Interviewer: A tryptophan on our target, thiocyanate methyltransferase, meets another on a nanobody's CDR3 loop.

The target reads: MAEEQQKTGQSNGENIIPPEEVAKFLPETVEEGGWEKCWEDGITPWDQGRATPLVVHLVDSSSLPLGRALVPGCGGGHDVVAMASPERFVVGLDISESALAKAAETYGSSPKAKYFTFVKEDFFTWRPNELFDLIFDYVVFCAIEPEMRPAWAKSMYELLKPDGELITLMYPITDHDGGPPYKVAVSTYEDVLVPVGFKAVSIEENPYSIATRQREAWEVEEDHLIQEISLTLR

The starting nanobody reads: EVQLVESGGGLVQAGGSLRLFCAASGFTFSDYWMAWLRQAPGKRREWVALISPQGNTAYADSVKDRFTISRDNAKNTVSLQMNSLKPEDTAIYFCARLEGWFIDLWGQGTQVTVSS

In silico complex, binder last:
Amino acid sequence: MAEEQQKTGQSNGENIIPPEEVAKFLPETVEEGGWEKCWEDGITPWDQGRATPLVVHLVDSSSLPLGRALVPGCGGGHDVVAMASPERFVVGLDISESALAKAAETYGSSPKAKYFTFVKEDFFTWRPNELFDLIFDYVVFCAIEPEMRPAWAKSMYELLKPDGELITLMYPITDHDGGPPYKVAVSTYEDVLVPVGFKAVSIEENPYSIATRQREAWEVEEDHLIQEISLTLR
Amino acid sequence: EVQLVESGGGLVQAGGSLRLFCAASGFTFSDYWMAWLRQAPGKRREWVALISPQGNTAYADSVKDRFTISRDNAKNTVSLQMNSLKPEDTAIYFCARLEGWFIDLWGQGTQVTVSS
Repeated sequence: MAEEQQKTGQSNGENIIPPEEVAKFLPETVEEGGWEKCWEDGITPWDQGRATPLVVHLVDSSSLPLGRALVPGCGGGHDVVAMASPERFVVGLDISESALAKAAETYGSSPKAKYFTFVKEDFFTWRPNELFDLIFDYVVFCAIEPEMRPAWAKSMYELLKPDGELITLMYPITDHDGGPPYKVAVSTYEDVLVPVGFKAVSIEENPYSIATRQREAWEVEEDHLIQEISLTLR
Repeated sequence: EVQLVESGGGLVQAGGSLRLFCAASGFTFSDYWMAWLRQAPGKRREWVALISPQGNTAYADSVKDRFTISRDNAKNTVSLQMNSLKPEDTAIYFCARLEGWFIDLWGQGTQVTVSS
């Protein structure tokens, strides 16, 4: 499962290239073994080299649950390390060996190194002995085939402690066709999460999305956003 | 003001070469993935080339080995060297900035016309 680090941001209506057109460089690579090849070749436009701004905000405001945390599809490891602390041990999970090698290269000398670890495993089948207090999920759901969404929800449920929380930054909330990334909505997540036993605790717009301004005077009147909505569930 | 401005388009005979330029302003250019896209008359806009902040590149199959994307982070420019041009390369070429999987900024484009 590919890791994706996404700048929180807004996109304007001037983006006339649908996400599936951007991903045309990726589909052949994905189909051939796919996300690992992207990481191996350094063609990872989703990886912005830093932690998700919402994650940084949640850490800085002490709003994340303590205990054991999981970041599935952790890629370059930025969110893992941002979340790690003496009170929160974070496991970064990715199927891509090249992604995890990059994460280890970047963060192997971090003073936080005893508070996180990177694990190469398949999110859909991996079942460790210890369950998690928190799972933070971002851009995994939109990167898997829609048929896999129920299995994704099952894994989320089975990996969390009974009182654990899933925080997912839902993305991309758009009306485009095709993928990856595939379009999502709040209902898209709830349709698979509620049946396995989750209940929404909060649904909030991500205030750290980036707005894009129009480049032409006649187009300046409208800005469009690629929305990200935080969904916290227990 | 955040913008991208393309230049360097023109009319060229098949087999010829052109170099396109894109000047970026108003943002930290060196942090962003940049791309070239093109749109032929009556067709959807399509991917041409992609370049990471560190200089890793990818190309559409139709232009691989003929086109080269490059960037100069000191001058805030991205370039597209187009060699062995064919009539089917005729299009408006757009420079674009990526935010994750999406293009969140693109310019007005520059016309490239390849005559047979």

How do they fit together?

Designer: Numbering each chain sequentially, without an antibody scheme, that is target Trp46 against binder Trp101. Binder Phe102 lies against target Tyr171, and binder Trp33 covers target Ile43 through Pro45. All structures and binding effects here are computed, not measured, and may be mistaken.

Interviewer: What does editing the binder with Tyr32Pro+Ala58Leu do?

Designer: Tyr32 in CDR1 has no stable partner, while Ala58 in CDR2 touches target Phe25. The candidate ranks far worse, with no reliable placement on the target. Proline may distort the loop, or leucine may crowd the interface.

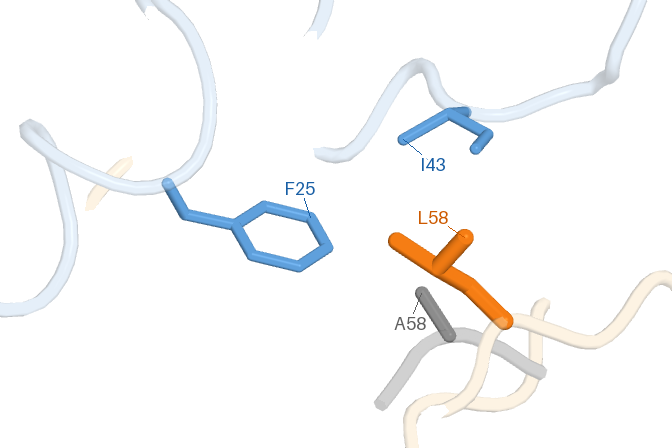
Ala58Leu near target Phe25 and Ile43, with the old side chain gray, the new orange and target residues blue. Here and below, any dashes link polar atoms that lie close in one sampled model; only those that persist from model to model count as bonds in the text.

Interviewer: And Thr57Leu+Asp104Ser?

Designer: Thr57 in CDR2 grazes target Ile43, and Asp104 in CDR3 rests on target Thr212. The pair is predicted to be neutral, so the start stays. Leu57 remains peripheral and Ser104 loses the contact, suggesting it matters little.

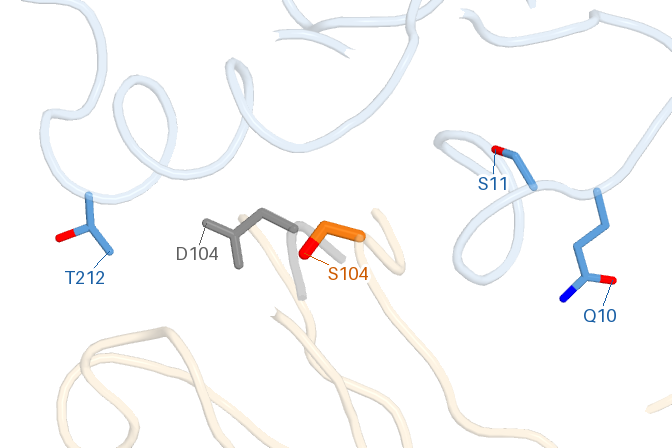
Asp104Ser near target Gln10, Ser11 and Thr212.

Interviewer: What about Leu50Tyr+Thr57Gln?

Designer: Both original CDR2 residues only brush target Ile43. This ranks far worse and yields no dependable pose, so contacts cannot explain the drop.

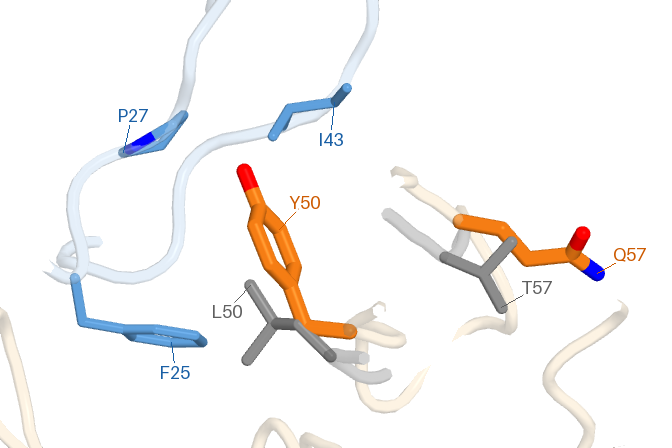
Leu50Tyr+Thr57Gln near target Phe25, Pro27 and Ile43.

Interviewer: How does Tyr59Trp+Gly100Met fare?

Designer: Tyr59 in CDR2 skims target Phe25, and Gly100 in CDR3 skims target Pro45, Trp46 and Gln48. The candidate ranks better, becoming the best design so far. The binder shifts, and Met100 nestles among target Trp46, Gln48, Tyr138, Val139, Tyr171 and Ile210. Trp59 stays marginal, so the gain plausibly comes from flexible methionine filling a largely hydrophobic pocket, though neither edit appears alone.

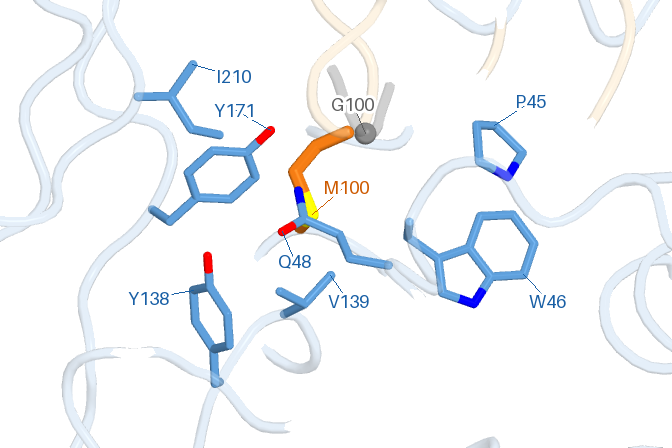
Gly100Met near target Trp46, Tyr138, Val139 and Tyr171.

Interviewer: From there, Leu50Val+Trp59Met?

Designer: Leu50 and Trp59 hardly reach target Ile43 and Phe25, respectively. The ranking is about level, and neither edit is kept. Val50 meets target Phe25 while Met59 only grazes it, suggesting position 59 need not be aromatic.

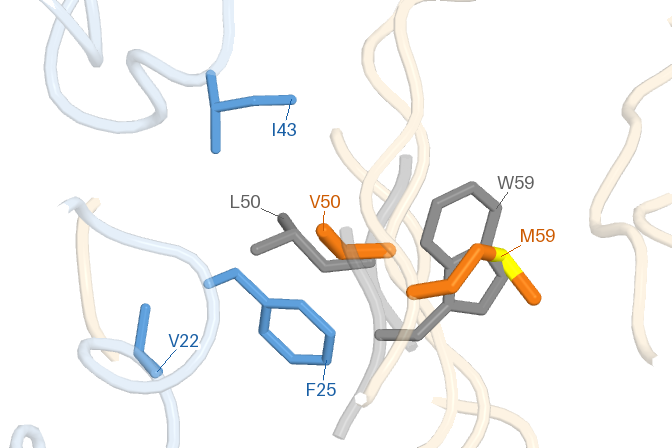
Leu50Val+Trp59Met near target Val22, Phe25 and Ile43.

Interviewer: What happens with Glu99Arg+Phe102Trp in CDR3?

Designer: Glu99 forms a salt bridge with target Arg50, and Phe102 contacts target Ile16, Tyr171, Pro172 and Ile226. The pair is predicted to be strongly deleterious. Arg99 puts positive charge beside target Arg50, while Trp102 hydrogen-bonds to target Tyr171 in a shifted pose. Repulsion, the larger ring or both may outweigh that bond.

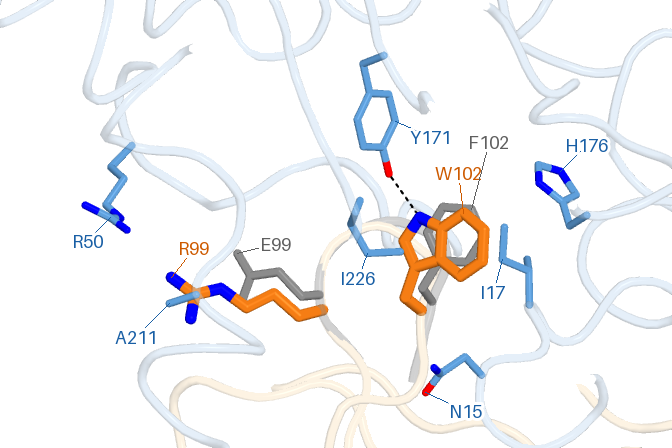
Glu99Arg+Phe102Trp near target Arg50, Tyr171 and His176.

Interviewer: And Met100Gly+Ile103Val?

Designer: Met100 occupies its pocket, while Ile103 in CDR3 brushes target Thr212. This ranks worse. Val103 reaches target Ile17, but glycine has no side chain to fill the pocket, which probably accounts for the loss.

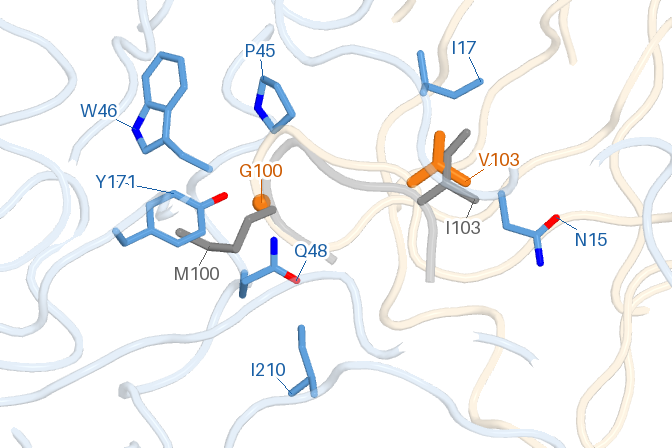
Met100Gly+Ile103Val near target Ile17, Trp46 and Tyr171.

Interviewer: What comes of Asn56Tyr+Leu105Val?

Designer: Asn56 in CDR2 sits against target Gly42, and Leu105 in CDR3 has no lasting partner. The candidate ranks far worse. Tyr56 lies on target Ile43 instead, and Val105 remains unengaged. The ring may fit poorly beside the target's glycine, although valine could also alter CDR3.

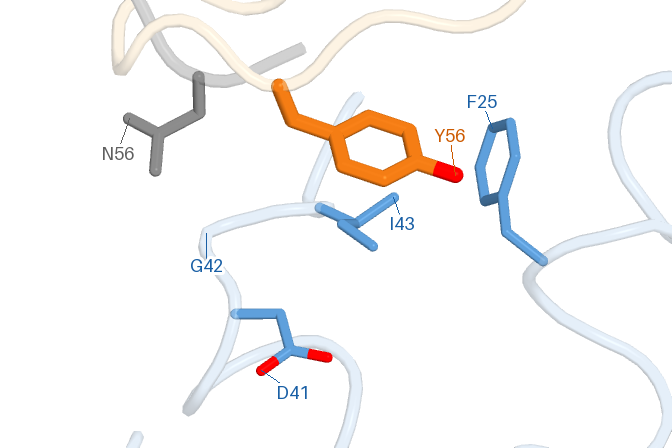
Asn56Tyr near target Asp41, Gly42 and Ile43.

Interviewer: How about Thr57Tyr+Glu99Lys?

Designer: Thr57 skims target Ile43, and Glu99 pairs with target Arg50. The edits are predicted to be deleterious. Tyr57 adds no real contact, while Lys99 swaps attraction for repulsion, the likelier cause.

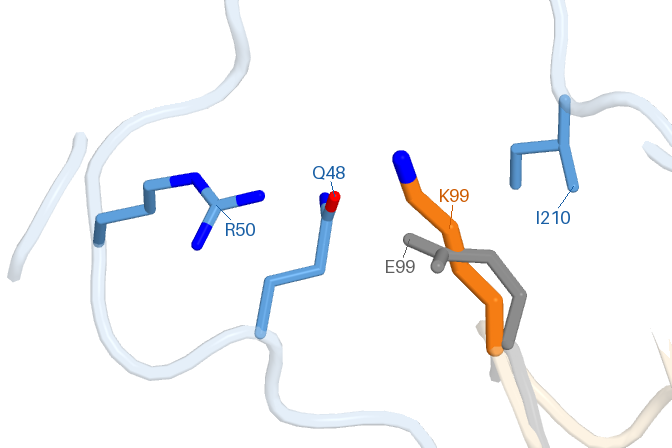
Glu99Lys near target Gln48, Arg50 and Ile210.

Interviewer: And Glu99Arg+Trp101Gly?

Designer: Glu99 has that salt bridge, and Trp101 lies among target Trp35, Trp46, Val139, Tyr171 and Pro181. This ranks far worse, leaving the pose uncertain. Reversing the charge and removing a broad aromatic surface could both contribute.

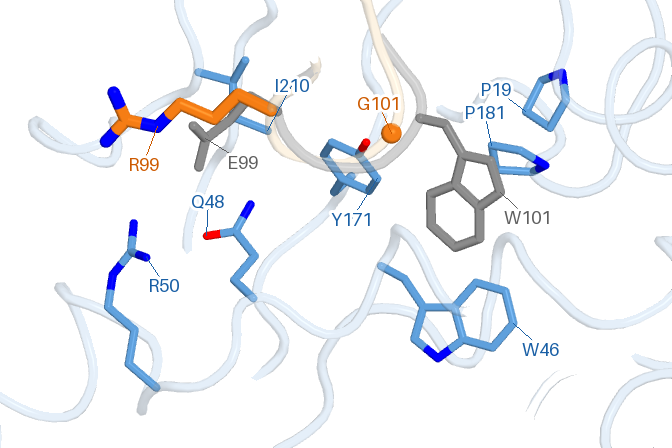
Glu99Arg+Trp101Gly, laid onto the earlier design's pose, near target Trp46, Arg50 and Tyr171.

Interviewer: What does Ala58Phe+Trp59Tyr do?

Designer: Ala58 rests on target Phe25, which Trp59 just brushes. The candidate ranks worse. Phe58 meets target Gly42 and Ile43 instead, and Tyr59 stays peripheral. Bulk at 58 may push the binder into a less favorable position, despite a new salt bridge from binder Glu99 to target Arg213.

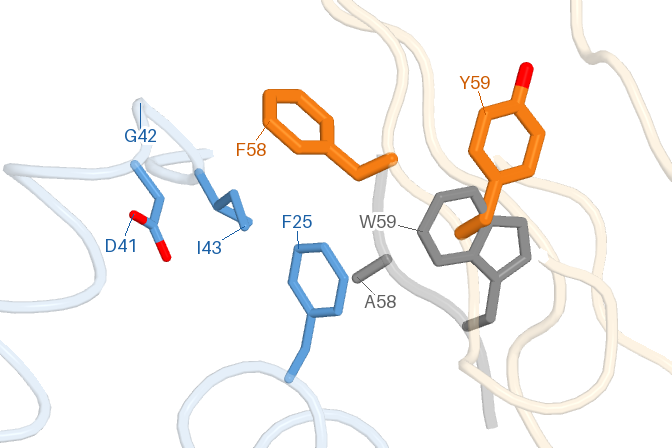
Ala58Phe+Trp59Tyr near target Phe25, Gly42 and Ile43.

Interviewer: What of Asn56Leu+Ala58Met?

Designer: Asn56 touches target Gly42, and Ala58 target Phe25. The prediction is strongly deleterious. Met58 keeps its partner, but Leu56 moves to target Ile43, as tyrosine does. This patch seems to suit compact residues better than added hydrophobic bulk.

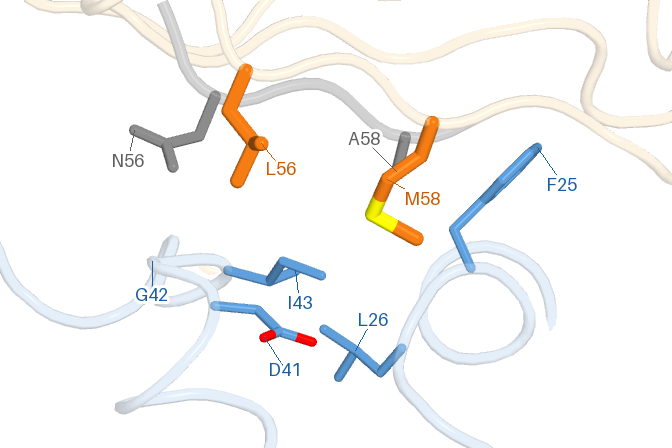
Asn56Leu+Ala58Met near target Phe25, Gly42 and Ile43.

Interviewer: And Leu50Ser+Phe102Trp?

Designer: Leu50 grazes target Ile43, while Phe102 sits by target Ile16, Tyr171, Pro172 and Ile226. Together the edits rank far worse. Ser50 has no stable contact, and Trp102 again hydrogen-bonds to target Tyr171 but leaves Pro172. Both Trp102 candidates shift the pose, hinting that the ring is too large, though each carries another edit.

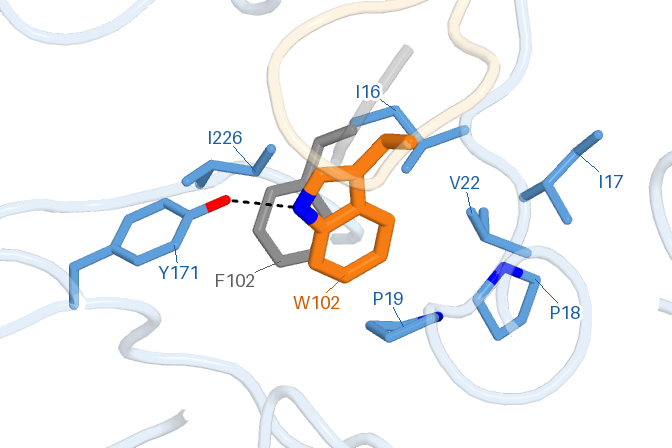
Phe102Trp near target Ile16, Pro19, Tyr171 and Ile226.

Interviewer: How does Met100Ala+Phe102Val compare?

Designer: Both original side chains lie against target Tyr171 and its surroundings. The candidate ranks far worse. Ala100 makes only a backbone hydrogen bond to that tyrosine, and Val102 contacts target Ile210 and Ile226. The shorter side chains probably leave too much hydrophobic surface uncovered.

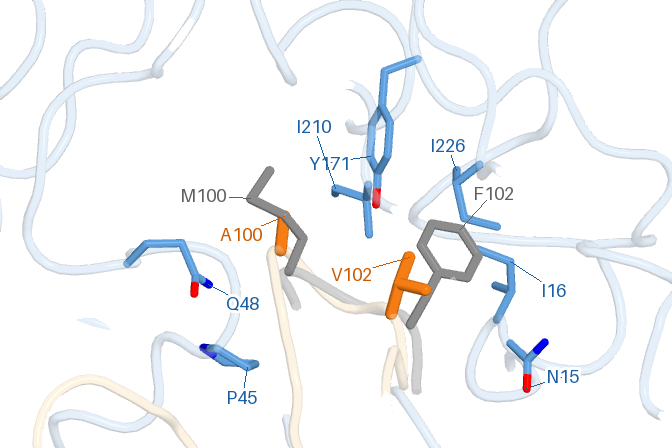
Met100Ala+Phe102Val near target Tyr171, Ile210 and Ile226.

Interviewer: What about Ile103Pro+Asp104Gln?

Designer: Both original residues now make only glancing contact around target Thr212. The pair is predicted to be beneficial and gives the new best design so far. Pro103 meets target Phe25, while Gln104 touches target Ile226 and forms a backbone-to-backbone hydrogen bond with target Ile17. In the shifted pose, binder Val2 reaches target Trp218, and binder Arg45 hydrogen-bonds to target Ala23 through their backbones. Proline may stiffen the loop in a useful shape, but the edits' effects cannot be separated.

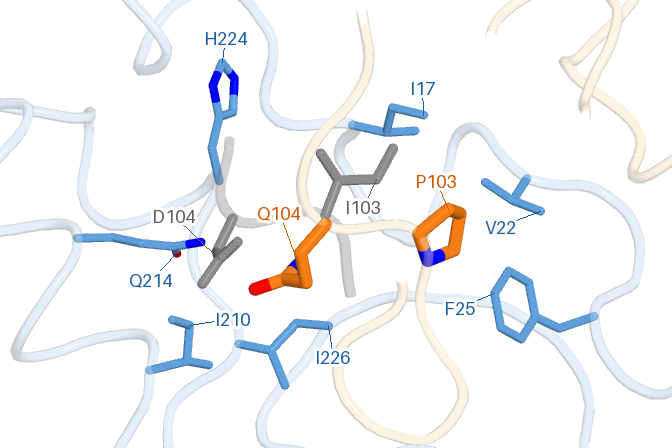
Ile103Pro+Asp104Gln near target Ile17, Phe25 and Ile226.

Interviewer: And Asn56Trp+Gln104Leu?

Designer: Asn56 still touches target Gly42, and Gln104 engages target Ile17 and Ile226. This ranks far worse. Trp56 lies on target Phe25 and Ile43, Leu104 trades the Ile17 bond for one to target Gln214, and binder Arg45 loses its bond to target Ala23. Either edit could be disturbing the backbone pairing.

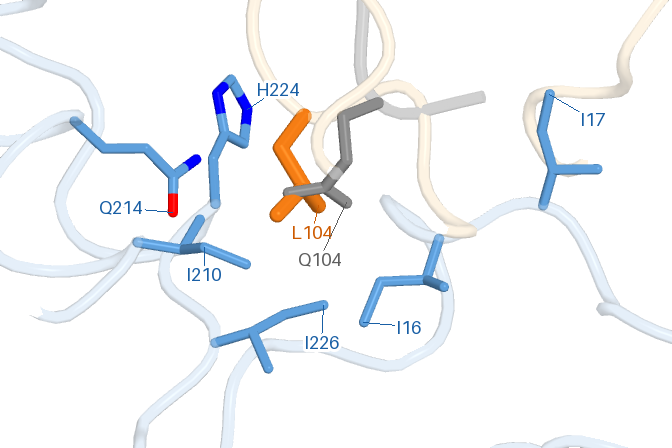
Gln104Leu near target Ile17, Gln214 and Ile226.

Interviewer: Which design comes out best overall?

Designer: The one carrying Tyr59Trp+Gly100Met+Ile103Pro+Asp104Gln. It ranks far better than the start, with moderate confidence in its predicted interface.

Its sequence is: EVQLVESGGGLVQAGGSLRLFCAASGFTFSDYWMAWLRQAPGKRREWVALISPQGNTAWADSVKDRFTISRDNAKNTVSLQMNSLKPEDTAIYFCARLEMWFPQLWGQGTQVTVSS

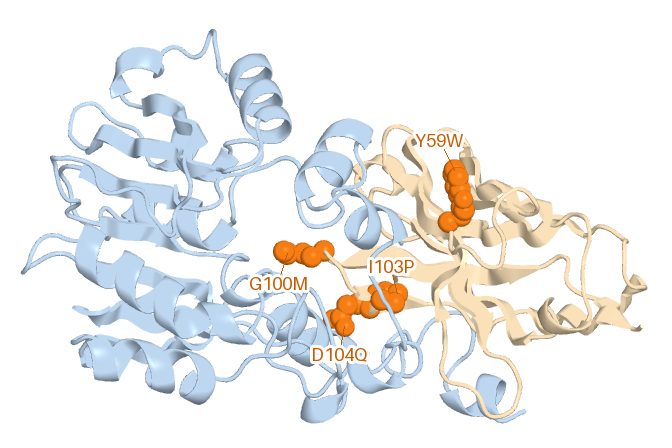
The final complex, with the target pale blue, the binder pale orange and side chains differing from the start as orange spheres.

Interviewer: What does this target want from a binder?

Designer: The predictions favor a hydrophobic CDR3 core: flexible Met100, broad aromatic Trp101 and the smaller ring of Phe102, gathered around target Trp46 and Tyr171. They also favor Pro103 with Gln104, in a pose where binder Arg45, Gln104 and Trp106 pair their backbones with the target's N-terminal stretch. At the edge, binder Trp33, Asn56 and Ala58 cover target Gly42 through Pro45.

Because the edits come in pairs, the cautions are inferences. The predictions argue against bulk at binder positions 56 and 58, tryptophan at 102, and shrinking residues 100 through 102. They also disfavor positive charge at 99, although Glu99's salt bridge with target Arg50 is absent from the final model.